# Designing a minibinder against a Variovorax M23 metallopeptidase

The target was an M23 family metallopeptidase from Variovorax, possibly a single domain of the full protein. Its binding site consisted of several strands, a short helical segment and nearby loops, mixing hydrophobic and charged side chains. Nothing was measured: structures were predicted, and every statement about binding was inferred from them.

Target sequence: MHLSRLSSLILRAGVGAVTAATLVACSTPTPLPPMAPLPTYPQQQPAPPAPIARPAPVAPAPQSNPNASFGRPAAGPSTGRFDGNANKGIDIAGRLGEPVLAARAGQVVLVSNALPAYGTMVILKHEDDFITAYAHVSRALVAEGDTVSRGQPIAEMGQTGTDRVKLRFEIRKAGVAVDPEPYLSGRMQ

Starting binder, 85 residues: QSFLESIKEYAIAFKRAYKEYVEEDGEEDELGIEELEVLPFEDMNGNPALLIVIRRKDGTRRGYVIEADRNPEVMLERFLEKLRQ

In silico complex, binder last:
């Protein structure tokens, strides 16, 4: 045997995670005042509802250009810019669970959380040596090997691996991250 | 030397190690891989990785991300382990 031994030992220990909570009786018996008088008033109004949260101000989201090779993968505004160094793509604001769309037709080649800074991510392979990466998603709606169309929902926006709900969107040509905005606008193909 | 040039060298080294591996008797048919691409993949923190995209004989594609390593046999082992999962 000229081959090195491959480690084939897969140790699967069953881990029973038991969260034992010690309940401390926090209530004190306090004598309550006598209950309300005999006849109930007409059905009492519930406690005032919590104030309805005002909708956050919504900046108009950039729309997909039908002449561009890549459509926008989410509806919200871009909040981070590509710089080729610390930022390898753009961030798109949105809400937890908001649909993430395939920017271009292609095939799903990866659904993984193997790179922690990306959280859960989906990678599509496209023609012309392009890939797109969709990071921080809460869950994928597609599986590796799937073929997808432009604009098809492929994931739900999340916060995995980051401190706020957003989509990190990257375009890579021949493995090199490029600024997505010219491709989304149609200035580059 | 730039970081991009270094990652391309890792991809070349991996492809060479993979070619040598599949040319050994008995390994080529067991993997079922008809085509293999290796793309440099720099993560958000600038760490070098490779995205390896395979096409199987039935036409399906699948990708694997592995950490780059100066030793191409380490990268090959990482890839083979992911194939077996």
């Amino acid at each position: 045997m000229h081959l090195s031994r491959l480690s084939s030992l897969i140790l699967r220990a069953g881990v029973g995670a038991v969260t034992a909570a010690t309940l401390v009786a926090c209530s004190t018996p306090t004598p309550l005042p006598p209950m309300a008088p005999l006849p109930t008033y007409p059905q009492q109004q519930p406690a005032p509802p919590a104030p309805i949260a005002r909708p956050a101000p919504v900046a108009p989201a950039p729309q997909s250009n039908p002449n561009a090779s890549f459509g926008r993968p989410a509806a919200g505004p871009s909040t981070g810019r590509f710089d080729g160094n610390a930022n390898k793509g753009i961030d798109i604001a949105g809400r937890l669970g908001e649909p993430v769309l395939a920017a271009r037709a292609g095939q799903v080649v990866l659904v993984s959380n193997a790179l922690p800074a990306y959280g859960t991510m989906v990678i599509l392979k496209h023609e012309d040596d392009f890939i797109t990466a969709y990071a921080h998603v809460s869950r994928a709606l597609v599986a590796e090997g799937d073929t997808v169309s432009r604009g098809q929902p492929i994931a739900e926006m999340g916060q995995t691996g980051t401190d706020r709900v957003k989509l990190r969107f990257e375009i890579r040509k021949a493995g090199v991250a490029v600024d997505p905005e010219p491709y989304l606008s149609g200035r580059m193909q | 030397q730039s970081f991009l040039e270094s990652i391309k060298e890792y991809a070349i080294a991996f492809k060479r190690a993979y070619k040598e591996y599949v040319e050994e008797d008995g390994e080529e048919d067991e993997l079922g891989i008809e085509e293999l691409e290796v793309l440099p993949f720099e993560d958000m923190n600038g760490n070098p990785a490779l995205l390896i995209v395979i096409r199987r004989k039935d036409g399906t594609r699948r990708g694997y991300v592995i950490e780059a390593d100066r030793n191409p046999e380490v990268m090959l082992e990482r890839f083979l382990e992911k194939l077996r999962q």

At the outset, binder Phe41 lay against target Leu115, Ile123, Ile131 and Arg172, while binder Glu37, Glu42 and Arg62 formed salt bridges with target Lys125, Lys88 and Glu144, respectively. Each mutant was made from the current lead, the best design so far, and compared with it.

## The first and second strands

Changing Glu37 to Arg, on the binder's first strand, was predicted to be deleterious. Glutamate had paired with target Lys125 while sitting near the like charge of target Asp129. Arginine reversed this arrangement and the pose shifted, suggesting that a positive charge beside Lys125 cost more than pairing with Asp129 returned.

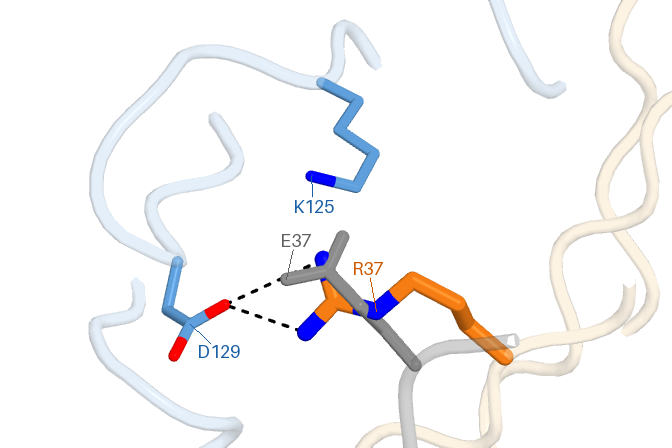
Binder Glu37 to Arg near target Lys125 and Asp129, with the old side chain gray, the new one orange and target residues blue. These views use one predicted model apiece and draw its polar contacts as dashes; the text counts only contacts that most of the models share.

Glu37 to Thr was predicted to be neutral. Threonine made no consistent target contact, removing both attraction and repulsion, and binder Phe41 and Glu42 reached target Tyr118 in the shifted pose. The salt bridge therefore seemed dispensable, and the starting design stayed.

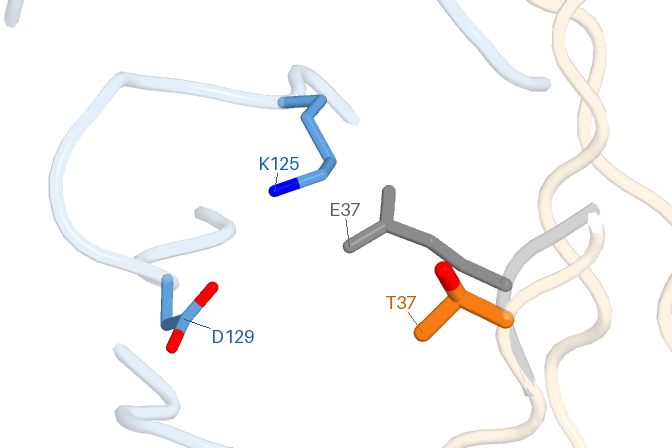
Binder Glu37 to Thr, with target Lys125 and Asp129.

Leu51 to Trp, on the second strand, left the binder far less likely to bind, by the model. Leucine had only grazed target Ile123 and Ile131, and the mutant could not be placed reliably. There may have been no room for the bulky indole ring.

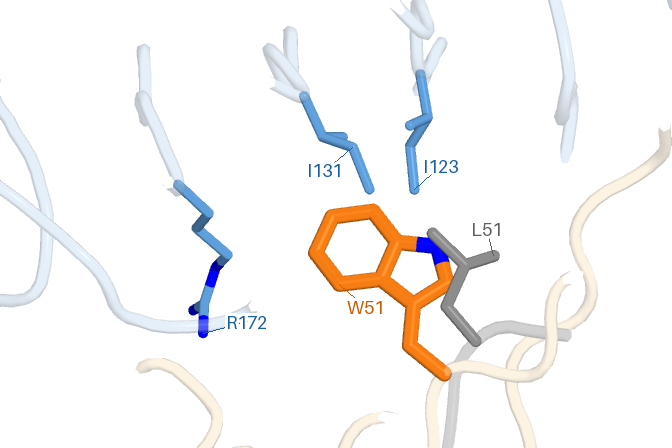
Binder Leu51 to Trp, with target Ile123, Ile131 and Arg172.

## The third strand and the Glu42 region

Arg61 to His, on the third strand, was predicted to be beneficial. Arginine had rested against target Gln107; histidine hydrogen-bonded to it and lay against target Gly145. The pose shifted, bringing binder Phe41 and Asp43 onto target Tyr118. A compact polar ring may have seated this strand better than a long cation. This mutant became the current lead.

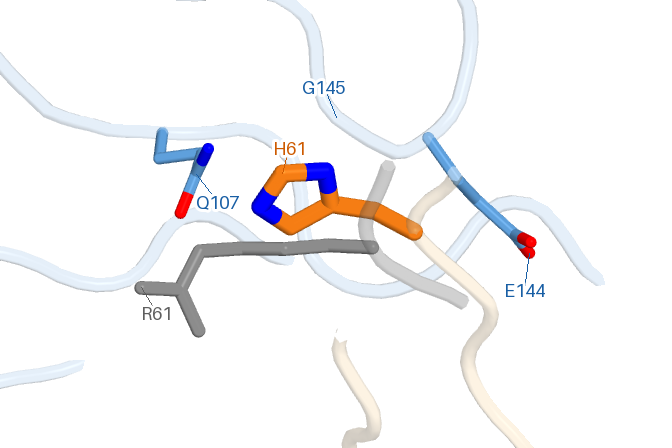
Binder Arg61 to His, with target Gln107, Glu144 and Gly145.

Together, Glu42 to Pro, Asp43 to Glu and Gly63 to Ala were predicted to be strongly deleterious. No trustworthy pose emerged. Previously, Glu42 had paired with target Lys88 and made a backbone hydrogen bond to target Arg172, Asp43 had contacted target Tyr118, and Gly63's backbone had bonded to target Glu144. Proline lacks a backbone NH and disrupts strands, making it a plausible cause, but no edit was isolated.

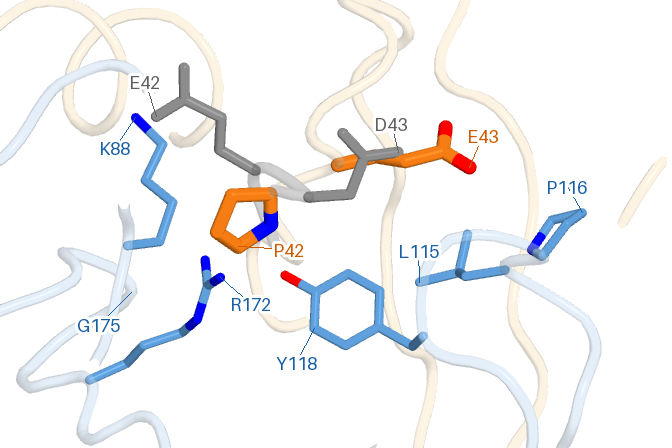
Binder Glu42 to Pro and Asp43 to Glu, laid onto the earlier pose, with target Lys88, Tyr118 and Arg172.

With Glu42 to Gln, the binder was less likely to bind, by the model. Glutamine kept the backbone bond to target Arg172 and added one to target Tyr118, but the salt bridge with target Lys88 became an ordinary hydrogen bond. Since the two side chains are similar in shape, the missing charge was the likely cause.

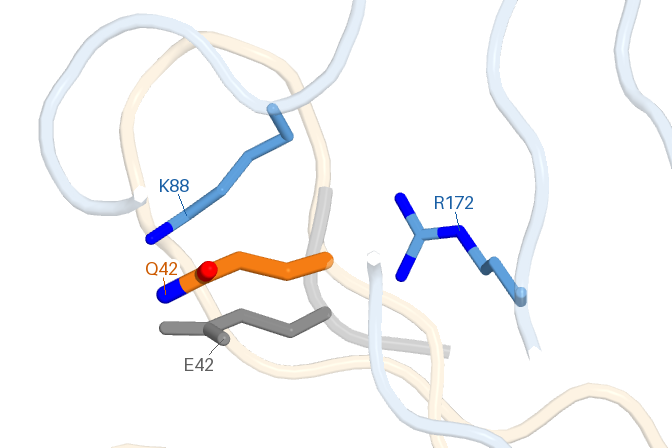
Binder Glu42 to Gln, with target Lys88 and Arg172.

## The second strand and the periphery

Ala49 to Asn, on the second strand, made binding more likely, by the model. Alanine had no lasting target contact, and asparagine merely brushed target Leu115 in a shifted pose, which hardly explained the gain. The edit was carried forward.

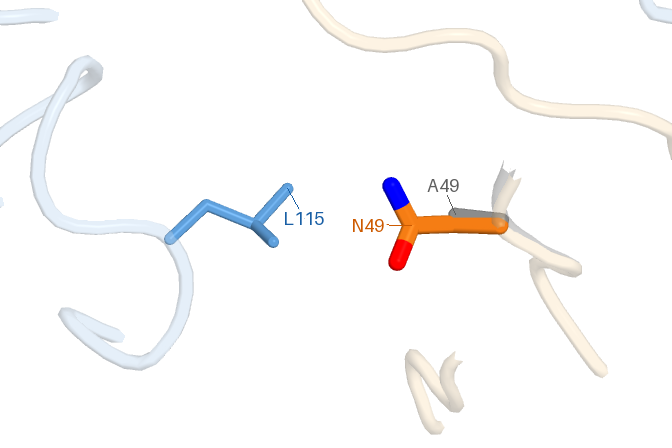
Binder Ala49 to Asn, with target Leu115.

The combination of Tyr10 to Ala, Val53 to Ala and Glu81 to Ala was predicted to be beneficial. Helical positions 10 and 81 had no stable target contact before or after. On the second strand, Val53 had leaned on target Lys125, whereas alanine just reached target Val109.

As the pose moved, binder Lys8 hydrogen-bonded to the backbone of target Ala174, binder His61 met target Glu144, and binder Val65 met target Ala114, although binder Met44 left target Arg168. Smaller side chains may have allowed a closer fit, but no single edit could be credited. All three entered the current lead.

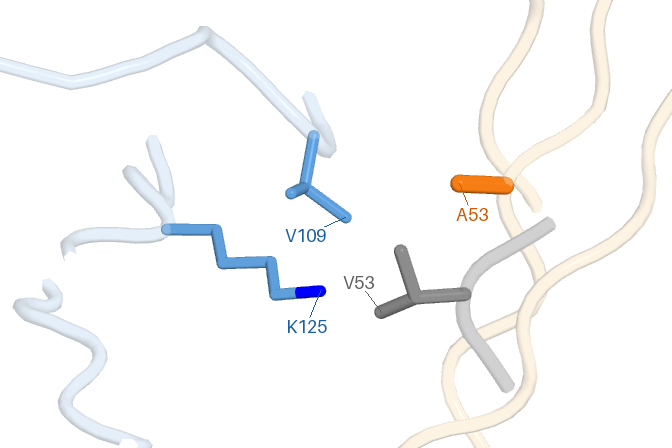
Binder Val53 to Ala, with target Val109 and Lys125.

Asp25 to Tyr, in a binder loop, was predicted to be neutral and was not kept. Aspartate had no regular partner, and tyrosine only skimmed target Ser4, outside the main site.

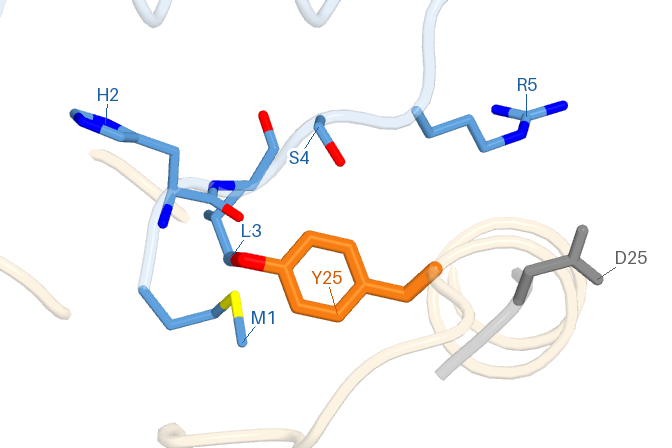
Binder Asp25 to Tyr, with target Met1 through Arg5.

## Contacts across the binder's sheet

The mutant carrying Leu4 to Ser, His61 to Lys and Gly63 to Lys was much less likely to bind, by the model. In the first helix, Leu4 had covered target Gly175 and Val176; serine retained only Val176. Lys61 lost histidine's close fit against target Glu144 and Gly145. Lys63 gained contacts with target Leu110 and Val111 and a salt bridge to Glu144, but the pose shifted, separating binder Glu37 from target Lys125 and binder Leu51 from target Ile123. A long side chain replacing glycine may have displaced the sheet, though the edits were not tested separately.

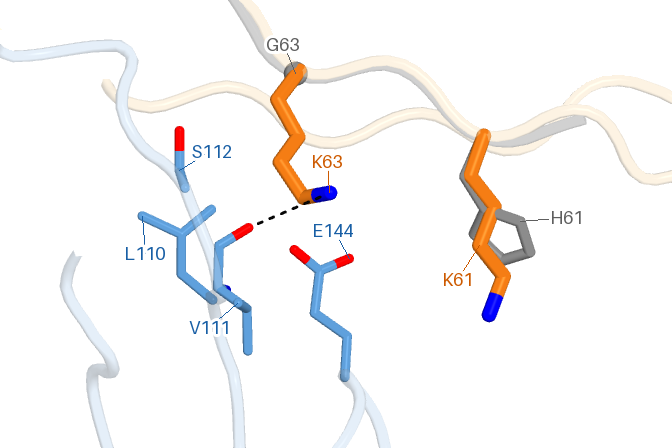
Binder Gly63 to Lys and His61 to Lys, with target Leu110, Val111, Ser112 and Glu144.

Tyr21 to Phe, Leu39 to Phe and Glu73 to Asp together left the predicted likelihood of binding about the same. Helical positions 21 and 73 stayed clear of the target. On the first strand, Leu39 had grazed target Val109 and Ile131, while phenylalanine packed against both and target Lys125. The extra contact brought no evident benefit, and the current lead stood.

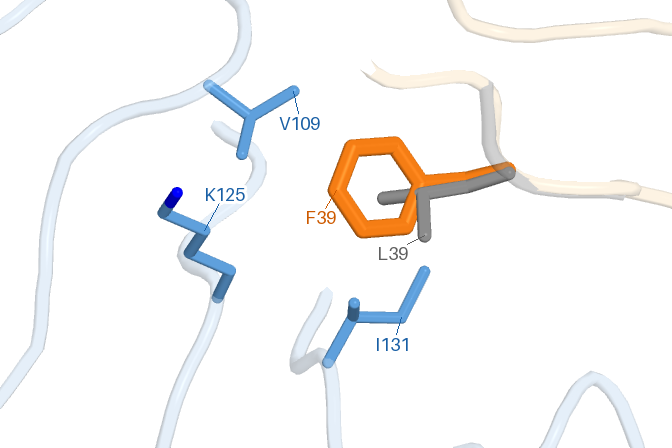
Binder Leu39 to Phe, with target Val109, Lys125 and Ile131.

Alone, Glu73 to Asp was also predicted to be neutral and was set aside. This edit in the second helix preserved the charge, and neither residue engaged the target.

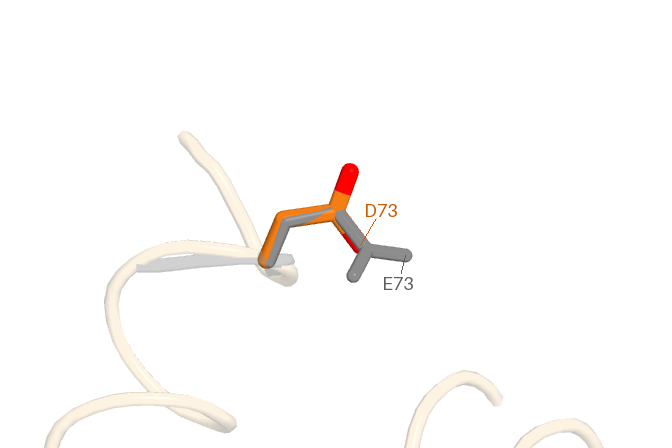
Binder Glu73 to Asp, with no target residue close enough to draw.

Glu42 to Leu was predicted to be deleterious. The backbone bond to target Arg172 survived, but both the packing and the salt bridge with target Lys88 disappeared. As with glutamine, this pointed to the value of a negative charge here.

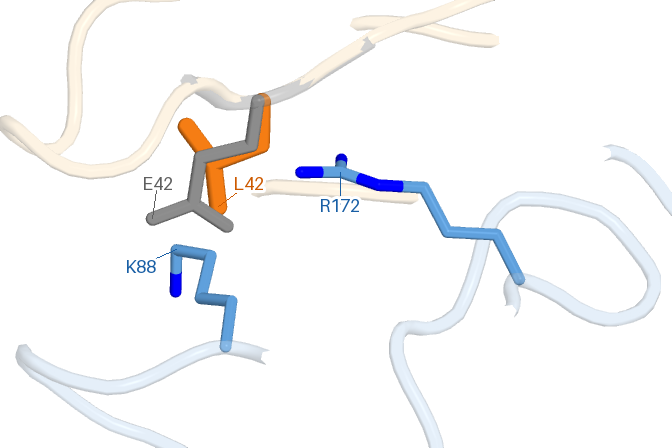
Binder Glu42 to Leu, with target Lys88 and Arg172.

## The binder's loops

Gly32 to Asn and Asp69 to His, both in loops, combined with Glu73 to Asp, were predicted to be neutral. None of these positions held a target contact before or after, and the edits were dropped.

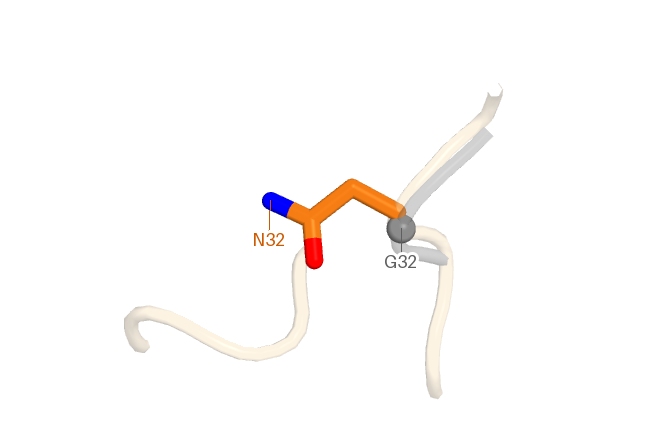
Binder Gly32 to Asn, with no target residue close enough to draw.

Met44 to Ala, Asn45 to Asp and Asn49 to Trp were jointly neutral, by the model. Ala44 lost methionine's contact with target Ala117 but kept the packing and backbone bond with target Tyr118. Position 45 still only brushed Ala117, while Trp49 pressed more fully on target Leu115. In the shifted pose, binder Leu39 and Leu51 gained contacts with target Val109 and Leu110, respectively, and binder Glu42 lost its salt bridge. Gains may have offset losses, and the current lead was retained.

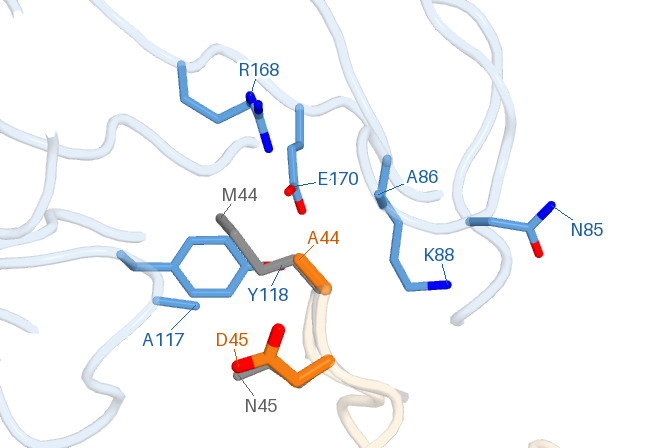
Binder Met44 to Ala and Asn45 to Asp, with target residues including Lys88, Ala117 and Tyr118.

Asn45 to Tyr made binding neither more nor less likely, by the model. Tyrosine turned a glancing contact with target Ala117 into a firm one, apparently to no advantage, and was not kept.

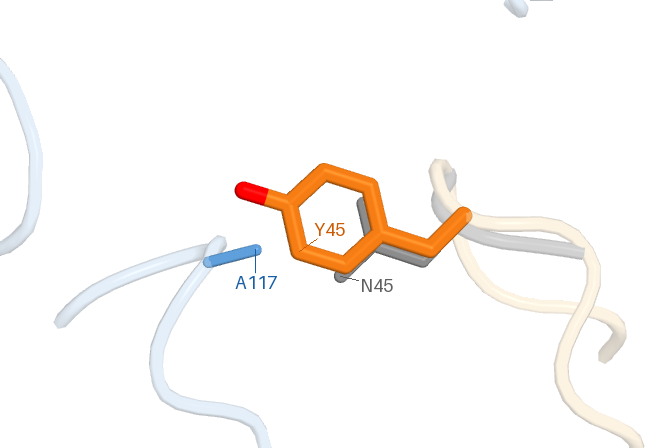
Binder Asn45 to Tyr, with target Ala117.

## The interface as a whole

The best design carried Tyr10 to Ala, Ala49 to Asn, Val53 to Ala, Arg61 to His and Glu81 to Ala. By the model, it was far more likely to bind than the start, and its interface was predicted with confidence.

Final binder: QSFLESIKEAAIAFKRAYKEYVEEDGEEDELGIEELEVLPFEDMNGNPNLLIAIRRKDGTHRGYVIEADRNPEVMLERFLAKLRQ

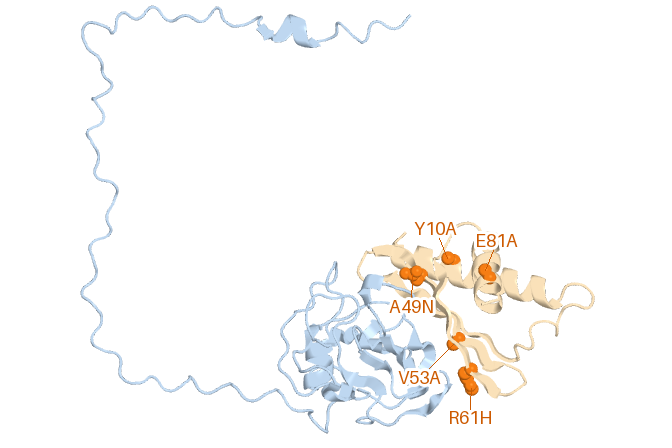
The final complex, with the target pale blue, the binder pale orange and side chains differing from the start as orange spheres.

The predictions favored a hydrophobic center, with binder Phe41, Leu51 and Val65 covering target Leu110, Leu115, Tyr118, Ile123 and Ile131. Binder Leu4 and Lys8 held the target's loop at Ala174 to Val176, and binder Asp43 and Met44 lay against target Tyr118. Of these binder positions, only 51 was varied alone, so most were supported mainly by their contacts.

The clearest predicted preferences in the binder were glutamate at 42 facing target Lys88, histidine over arginine at 61, and asparagine over alanine at 49. Glycine at 63 and the three alanines looked worth keeping, though that evidence came from combined edits. The predictions argued against arginine at 37, tryptophan at 51 and uncharged replacements at 42, and gave little reward for extra aromatic contact around the rim.